The target is cobalt-precorrin-5A hydrolase, an enzyme of vitamin B12 biosynthesis, and the binder is a helical minibinder of 70 residues.

Target sequence: MTAISTAPTLVVGLGCQRGCPASTLRALLDQALQAHNIELRAIRALASLDLKRDEPGLLELAEQLALPLTLFNSTQLATYEPHLSHHSQIAFERTGCYGVAESAALALAEQLAQTPARLLILRQKYGQATLALASSA

Starting binder: MLSRALLAYVYALVQFFLRIFRVYGRRSRRARRIFEDYLEAAFEREGFSEEERREIAEELERLLRRELRR

The site centres on a target helix bearing L59, A62 and E63, the loop from A66 to P68, and the strand from L69 to L71, with R44 and L112 nearby. The binder meets it with its first two helices.

All structures and binding effects here are computed, and only experiments could confirm them. Each trial makes one or two swaps in the baseline, the best design so far.

## Trial 1: F16I

Q: Briefly, F16I and binding?

A: The swap is predicted to impair it. F16, in the binder's first helix, lies against the target's L59, A62, P68 and L69. With isoleucine, no reliable bound arrangement emerges. A short, branched side chain probably cannot cover this broad nonpolar patch as a ring does.

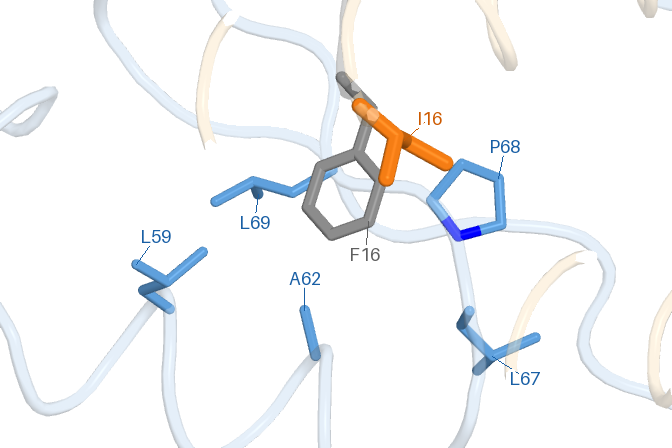
F16I overlaid on the baseline pose near target L59, A62, P68 and L69, with the old side chain gray, the new one orange and target residues blue. These views use one predicted model apiece and draw its polar contacts as dashes; the text counts only contacts that most of the models share.

## Trial 2: L6P and R45Y

Q: How do L6P and R45Y look for binding?

A: Poor; modelled binding deteriorates. Binder L6 only grazes target I4, while R45, in the second helix, brushes the target's R41, R44 and A66. The variant's placement is uncertain. Proline may disrupt the first helix, but the two swaps cannot be judged separately.

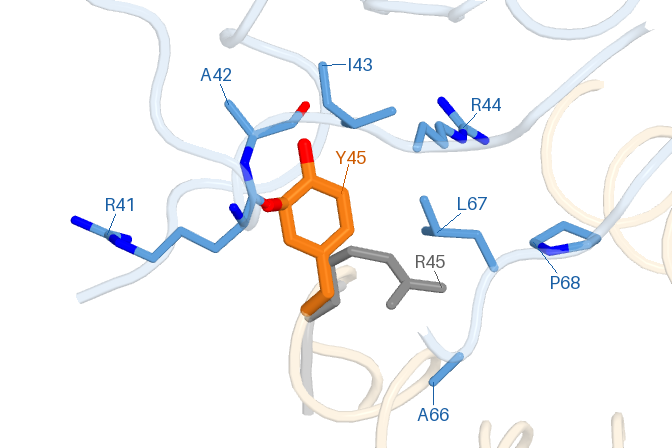
R45Y near target R41, R44 and A66.

## Trial 3: R30Y

Q: Any binding penalty from R30Y?

A: Yes, a penalty is predicted. R30, in the binder's second helix, forms a salt bridge with target E63. Neutral tyrosine cannot supply that charge pairing, which may be why the variant finds no dependable position.

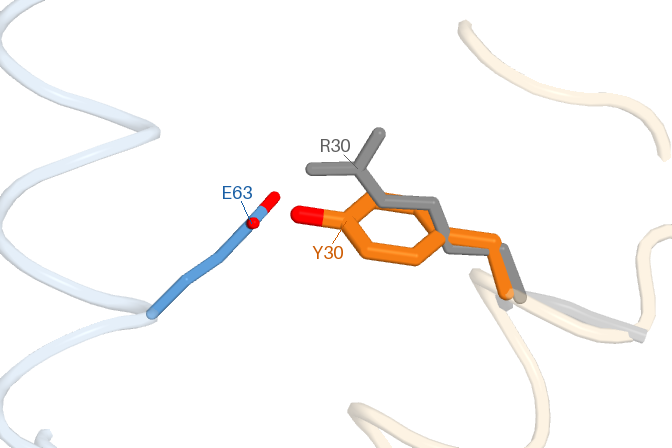
R30Y overlaid on the baseline pose beside target E63.

## Trial 4: R4S and A5W

Q: What consequence do R4S and A5W have for binding?

A: Computed binding becomes weaker. These first-helix residues sit at the rim, R4 skimming target Q114 and A5 skimming target L112. The variant has no clear docking position. Tryptophan could crowd the rim, though such light contacts explain little.

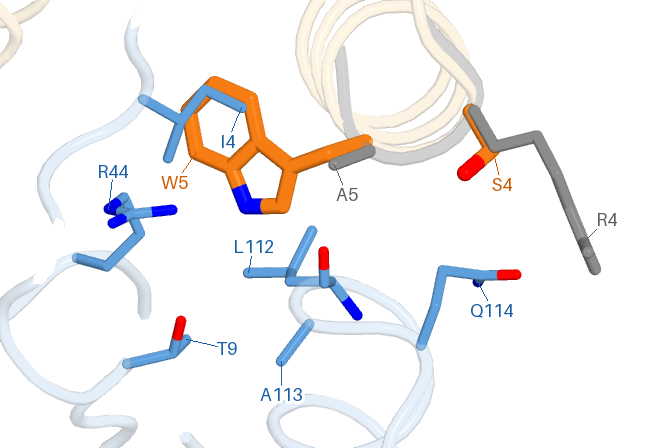
A5W and R4S overlaid on the baseline pose near target L112 and Q114.

## Trial 5: F16L

Q: Briefly, F16L and binding?

A: Leucine is expected to impair it. The binder's F16 ring covers target L59, A62, P68 and L69, and without it the complex is again poorly defined. Leucine and isoleucine are both hydrophobic, so this patch seems to need an aromatic ring's size and flatness too.

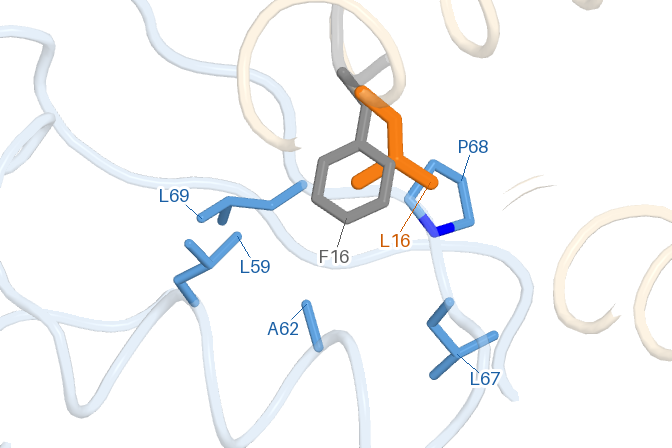
F16L overlaid on the baseline pose near target L59, A62, P68 and L69.

## Trial 6: R30N

Q: How does R30N look for binding?

A: Poor, with a predicted decline. Asparagine is polar but lacks the reach and charge behind binder R30's salt bridge to target E63, and no trustworthy complex results. Together with R30Y, this suggests that the starting design leans on that bridge.

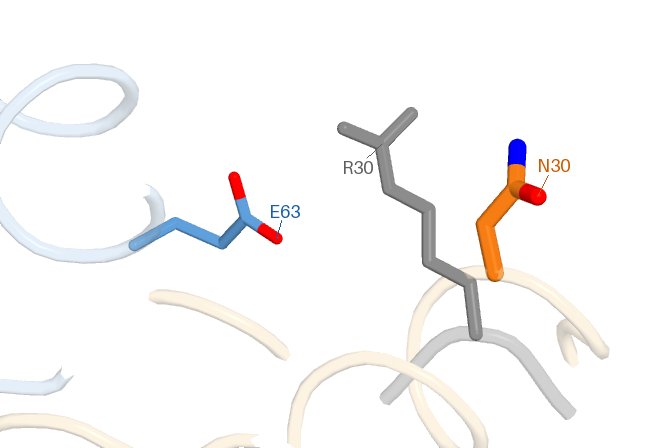
R30N beside target E63.

## Trial 7: R19K and A41D

Q: Any binding penalty from R19K with A41D?

A: Yes, the model gives a penalty. R19, in the binder's first helix, rests on target L71, and A41, in the second, just reaches target A66. The variant does not dock convincingly. Lysine keeps the charge but loses arginine's flat tip, while aspartate brings charge near a nonpolar residue; either could matter.

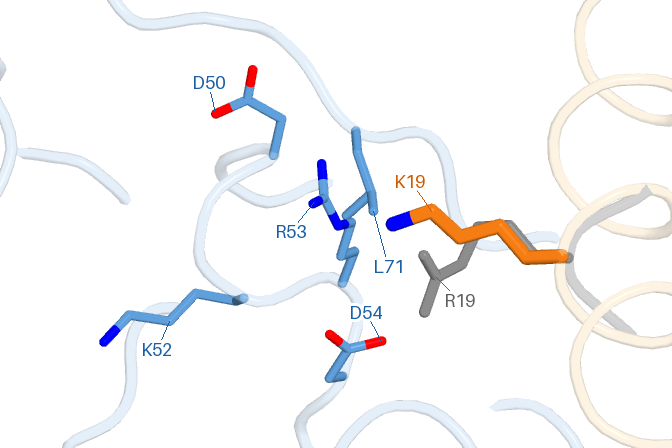
R19K overlaid on the baseline pose near target R53, D54 and L71.

## Trial 8: A41E

Q: What consequence does A41E have for binding?

A: Predicted binding becomes weaker. Binder A41 has only a glancing contact with target A66, yet glutamate leaves the binding mode unresolved. An acid may be unwelcome so near the target's loop, which would also fit the trial containing A41D.

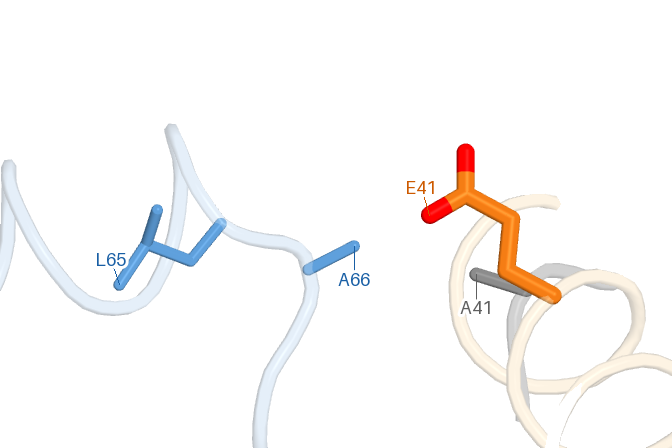
A41E near target L65 and A66.

## Trial 9: I20R and F48I

Q: Briefly, I20R with F48I, and binding?

A: The pair impairs it in the model. Binder I20 presses against target L59 from the first helix, while F48, in a loop, scarcely meets target I4. No firm placement emerges. Burying arginine's charge against leucine is a plausible cost, but F48I may contribute.

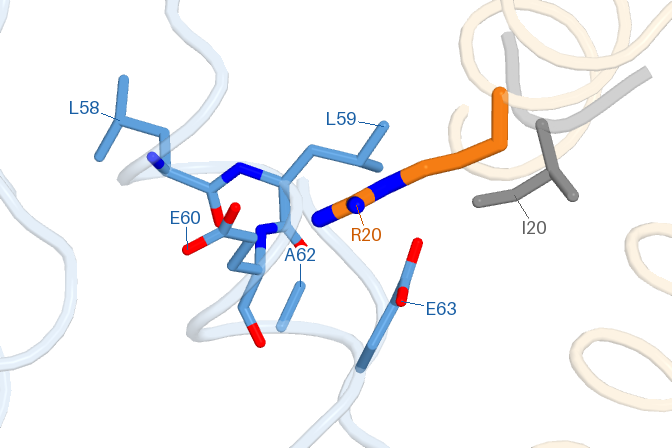
I20R overlaid on the baseline pose near target L59, A62 and E63.

## Trial 10: Y38N

Q: How does Y38N look for binding?

A: Very promising: predicted binding improves greatly, and this variant becomes the baseline. Y38, in the binder's second helix, contacts target A62, E63, A66 and L67, hydrogen-bonding to the backbone of the first two. N38 instead nestles against A66, L67 and P68 and bonds to the L67 backbone. Binder E46 also gains contact with target I4. The smaller side chain may let the helix sit closer while still serving the exposed backbone.

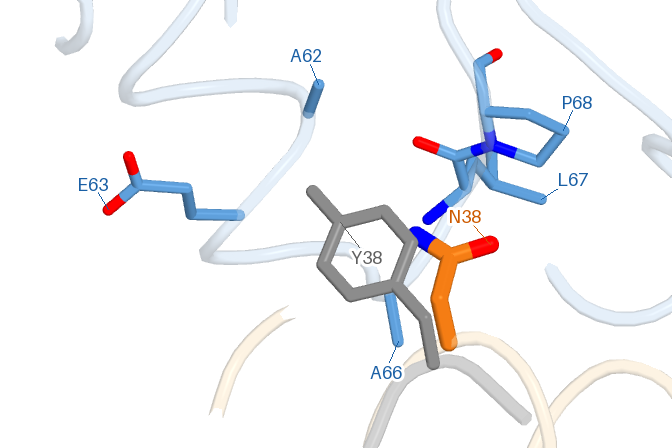
Y38N near target A62, E63, A66, L67 and P68.

## Trial 11: E51K

Q: Any binding penalty from E51K?

A: Essentially none is predicted, and no bonus either, so the baseline stays. Position 51, in the binder's third helix, makes no lasting target contact with either charge. Binder E46 loses its contact with target I4 at no evident cost.

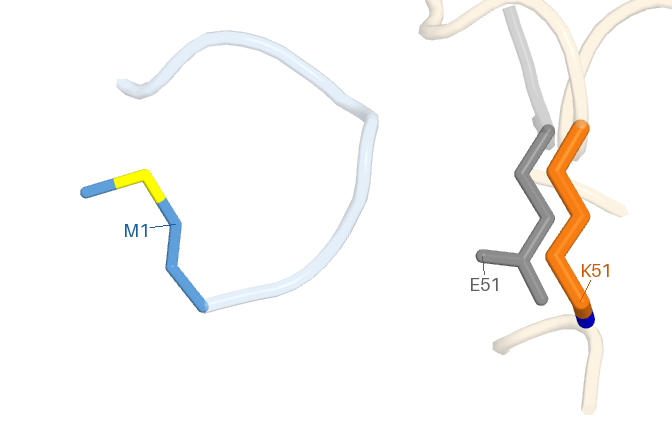
E51K with target M1.

## Trial 12: R22E and A42I

Q: What consequence do R22E and A42I have for binding?

A: Modelled binding becomes much stronger, and both swaps join the baseline. Position 22, in the binder's first helix, has no steady target contact before or after. In the second helix, I42 reaches target A66, which alanine does not. Binder A8 now meets target L112, and Y9 adds contact with target P68 and a hydrogen bond to the R44 backbone.

Meanwhile binder R19 leaves target L69 and L71, and the R30 salt bridge to target E63 disappears, so this design can do without it. The interface seems to resettle, but neither swap alone can be credited.

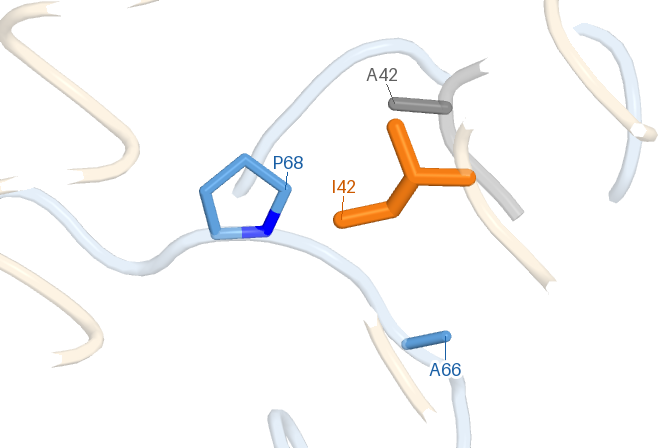
A42I near target A66 and P68.

## Trial 13: E46K and F48K

Q: Briefly, E46K with F48K, and binding?

A: They are predicted to impair it severely. Binder E46, late in the second helix, forms a salt bridge with target R44 and a backbone hydrogen bond with A3. Binder F48 now rests on target T2 and I4. The variant has no reliable placement. K46 could repel R44 and K48 removes a nonpolar ring, but their shares are unknown.

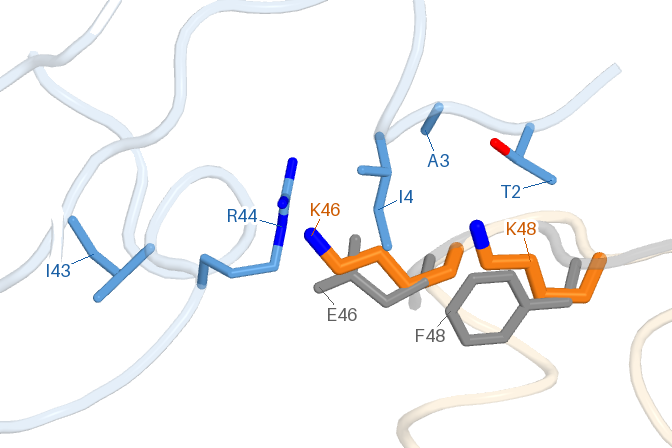
E46K and F48K overlaid on the baseline pose near target T2, A3, I4 and R44.

## Trial 14: A12Y and R45V

Q: How do A12Y and R45V look for binding?

A: Very poor; computed binding deteriorates sharply. A12, in the binder's first helix, lightly touches target P68, T70 and L112. Binder R45 lies along target R41 and hydrogen-bonds to the A66 backbone. No convincing complex forms. Tyrosine may overfill the space, and valine's side chain cannot hydrogen-bond, so both are suspect.

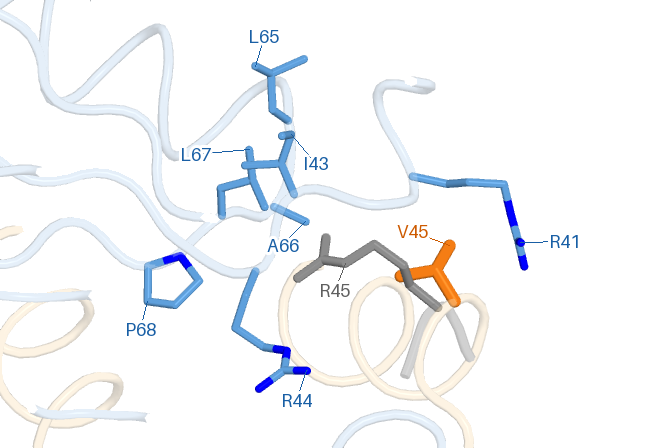
R45V overlaid on the baseline pose near target R41, R44 and A66.

## Trial 15: F16Y

Q: Any binding penalty from F16Y?

A: None to speak of in the prediction, and no bonus, so F16 stays. Tyrosine keeps the contacts with target L59, A62, P68 and L69 and adds hydrogen bonds to the A62 and E63 backbone. Binder R4 and R45 gain contact with target Q114 and L67 respectively, while I42 leaves A66. The ring appears to do the work, and the new bonds may only repay the cost of taking a hydroxyl out of water.

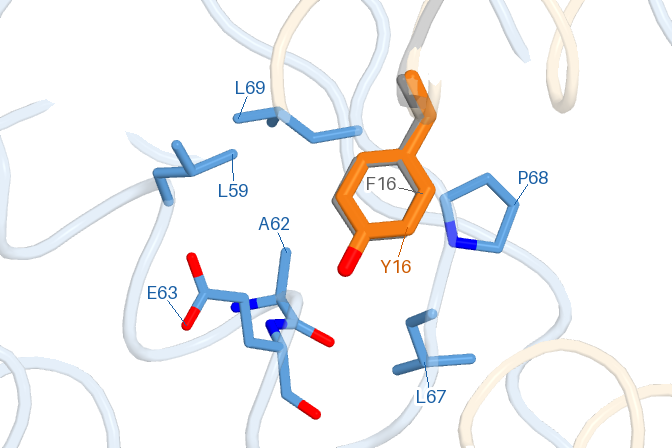
F16Y near target L59, A62, E63, P68 and L69.

## Trial 16: F16Y and R19L

Q: What consequence do F16Y and R19L have for binding?

A: Hardly any; predicted binding is about the same, and neither swap is kept. Y16 bonds to the target's E63 backbone but slips off L59. Binder R19 contacts target R53 and L59, with a hydrogen bond to the R53 backbone and a salt bridge to D54. L19 gives up both polar links and lies against R53, L59 and L71. Binder Y9 and I42 lose contact with target L112 and A66 respectively. Since F16Y alone is neutral, nonpolar packing at position 19 seems an adequate substitute.

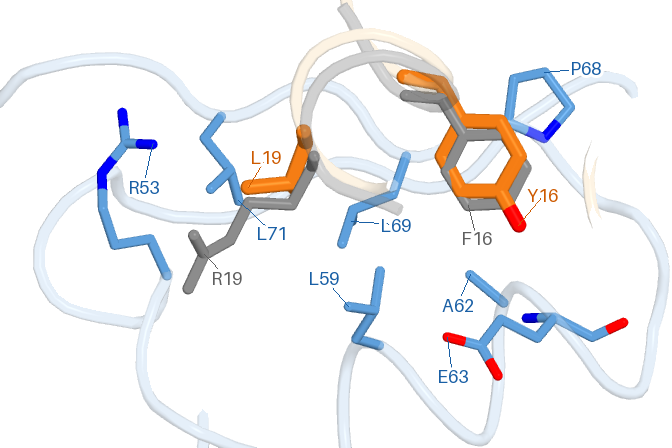
F16Y and R19L near target R53, L59, A62, E63 and L71.

## Trial 17: Y9Q

Q: Briefly, Y9Q and binding?

A: The swap is expected to impair it badly. Y9, in the binder's first helix, sits against target R44, P68 and L112 and hydrogen-bonds to the R44 backbone. With glutamine, the docking becomes uncertain. Glutamine can hydrogen-bond too, so the loss probably reflects the ring's breadth and reach.

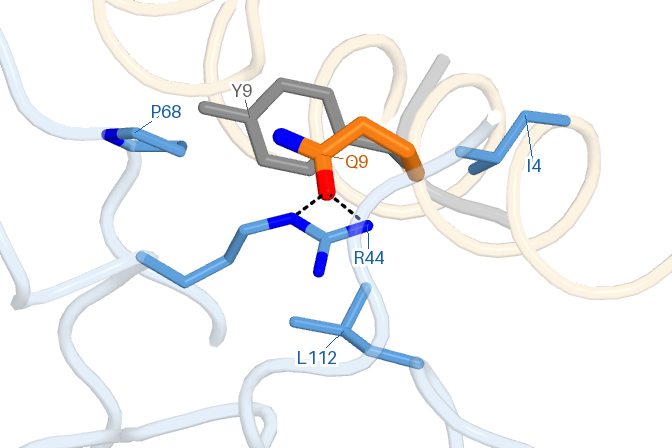
Y9Q overlaid on the baseline pose near target R44, P68 and L112.

## Trial 18: F16Y and V23R

Q: How do F16Y and V23R look for binding?

A: Unremarkable, with modelled binding about unchanged, so the baseline stands. Y16 makes the same contacts as it does alone, with the same shifts at binder R4, I42 and R45. R23, in the binder's first helix, keeps valine's contact with target L59, while binder R19 loses its own. Arginine's long stem can probably supply that packing with its charge left in water.

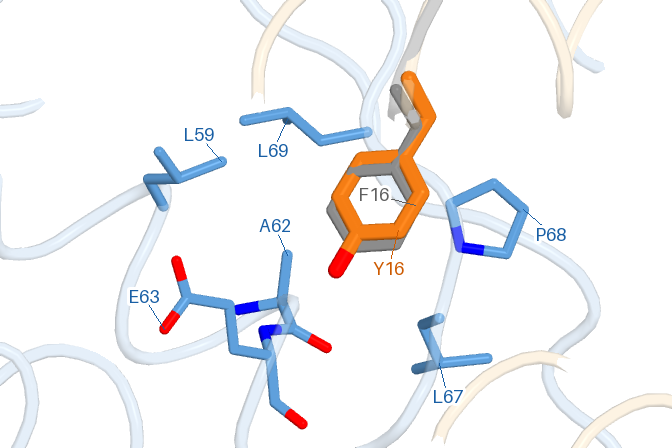
F16Y near target L59, A62, E63, P68 and L69.

## Trial 19: I20T and R45V

Q: Any binding penalty from I20T with R45V?

A: Yes, a heavy predicted penalty. Binder I20 rests on target L59 and E63, whereas T20 holds no steady contact. Binder R45's links to target R41 and A66 vanish, and V45 meets target L49, T95 and C97 as the binder adopts a different pose. Losing a nonpolar contact and a hydrogen bond may release it from the site, though neither swap is tested alone.

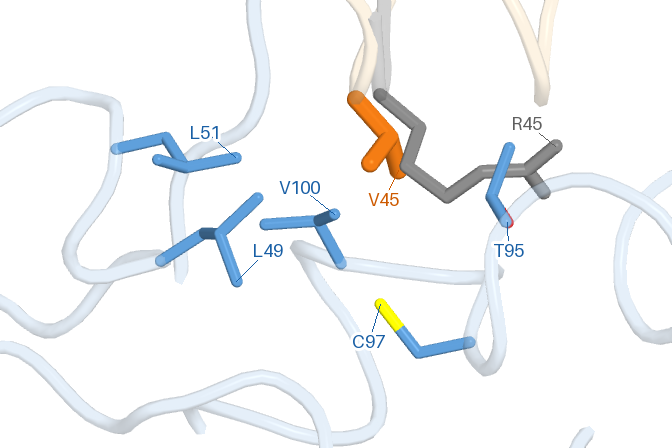
R45V near target L49, T95 and C97, with the baseline binder overlaid on the variant's pose.

## The resulting design

The best design comes from trial 12 and carries R22E, Y38N and A42I. It is predicted to bind far better than the start, with a confidently modelled interface.

Final binder: MLSRALLAYVYALVQFFLRIFEVYGRRSRRARRIFEDNLEAIFEREGFSEEERREIAEELERLLRRELRR

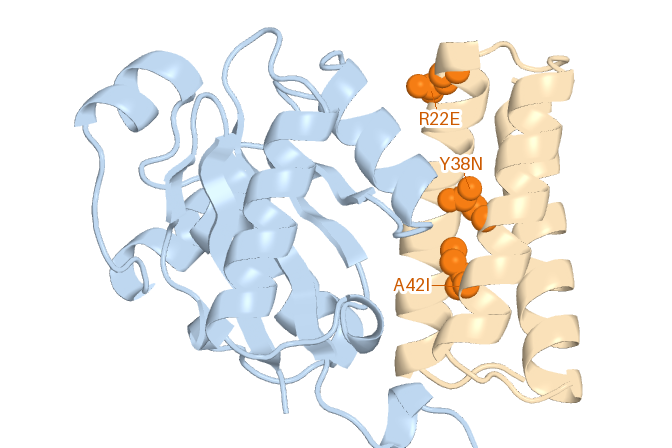
The whole final complex, with the target pale blue, the binder pale orange and side chains that differ from the start as orange spheres.

## What the target wants

The predictions favor two aromatic anchors on the binder's first helix: phenylalanine or tyrosine at 16, over target L59, A62, P68 and L69, and tyrosine at 9, against target R44, P68 and L112. On the second helix they favor a compact hydrogen-bonding residue at 38, where asparagine ends up beside target A66 and bonded to the E63 backbone. Nonpolar I42 and acidic E22 are favored as a pair.

The binder's I20 on target L59, R45 at the A66 backbone, E46 opposite R44, and F48 on T2 and I4 look worth keeping, although each is changed only alongside another swap. Binder Y24 hydrogen-bonds to target E63 but is untested. There is more freedom at binder positions 19, 23 and 51, which accept leucine, arginine and lysine respectively.

The predictions argue against aliphatic residues at binder position 16, glutamine at 9, an acid at 41, and removing R30's charge while the design still uses its bridge to target E63. On weaker, paired evidence, they also discourage proline in the first helix, bulky rings at 5 or 12, and polar or charged residues at 20.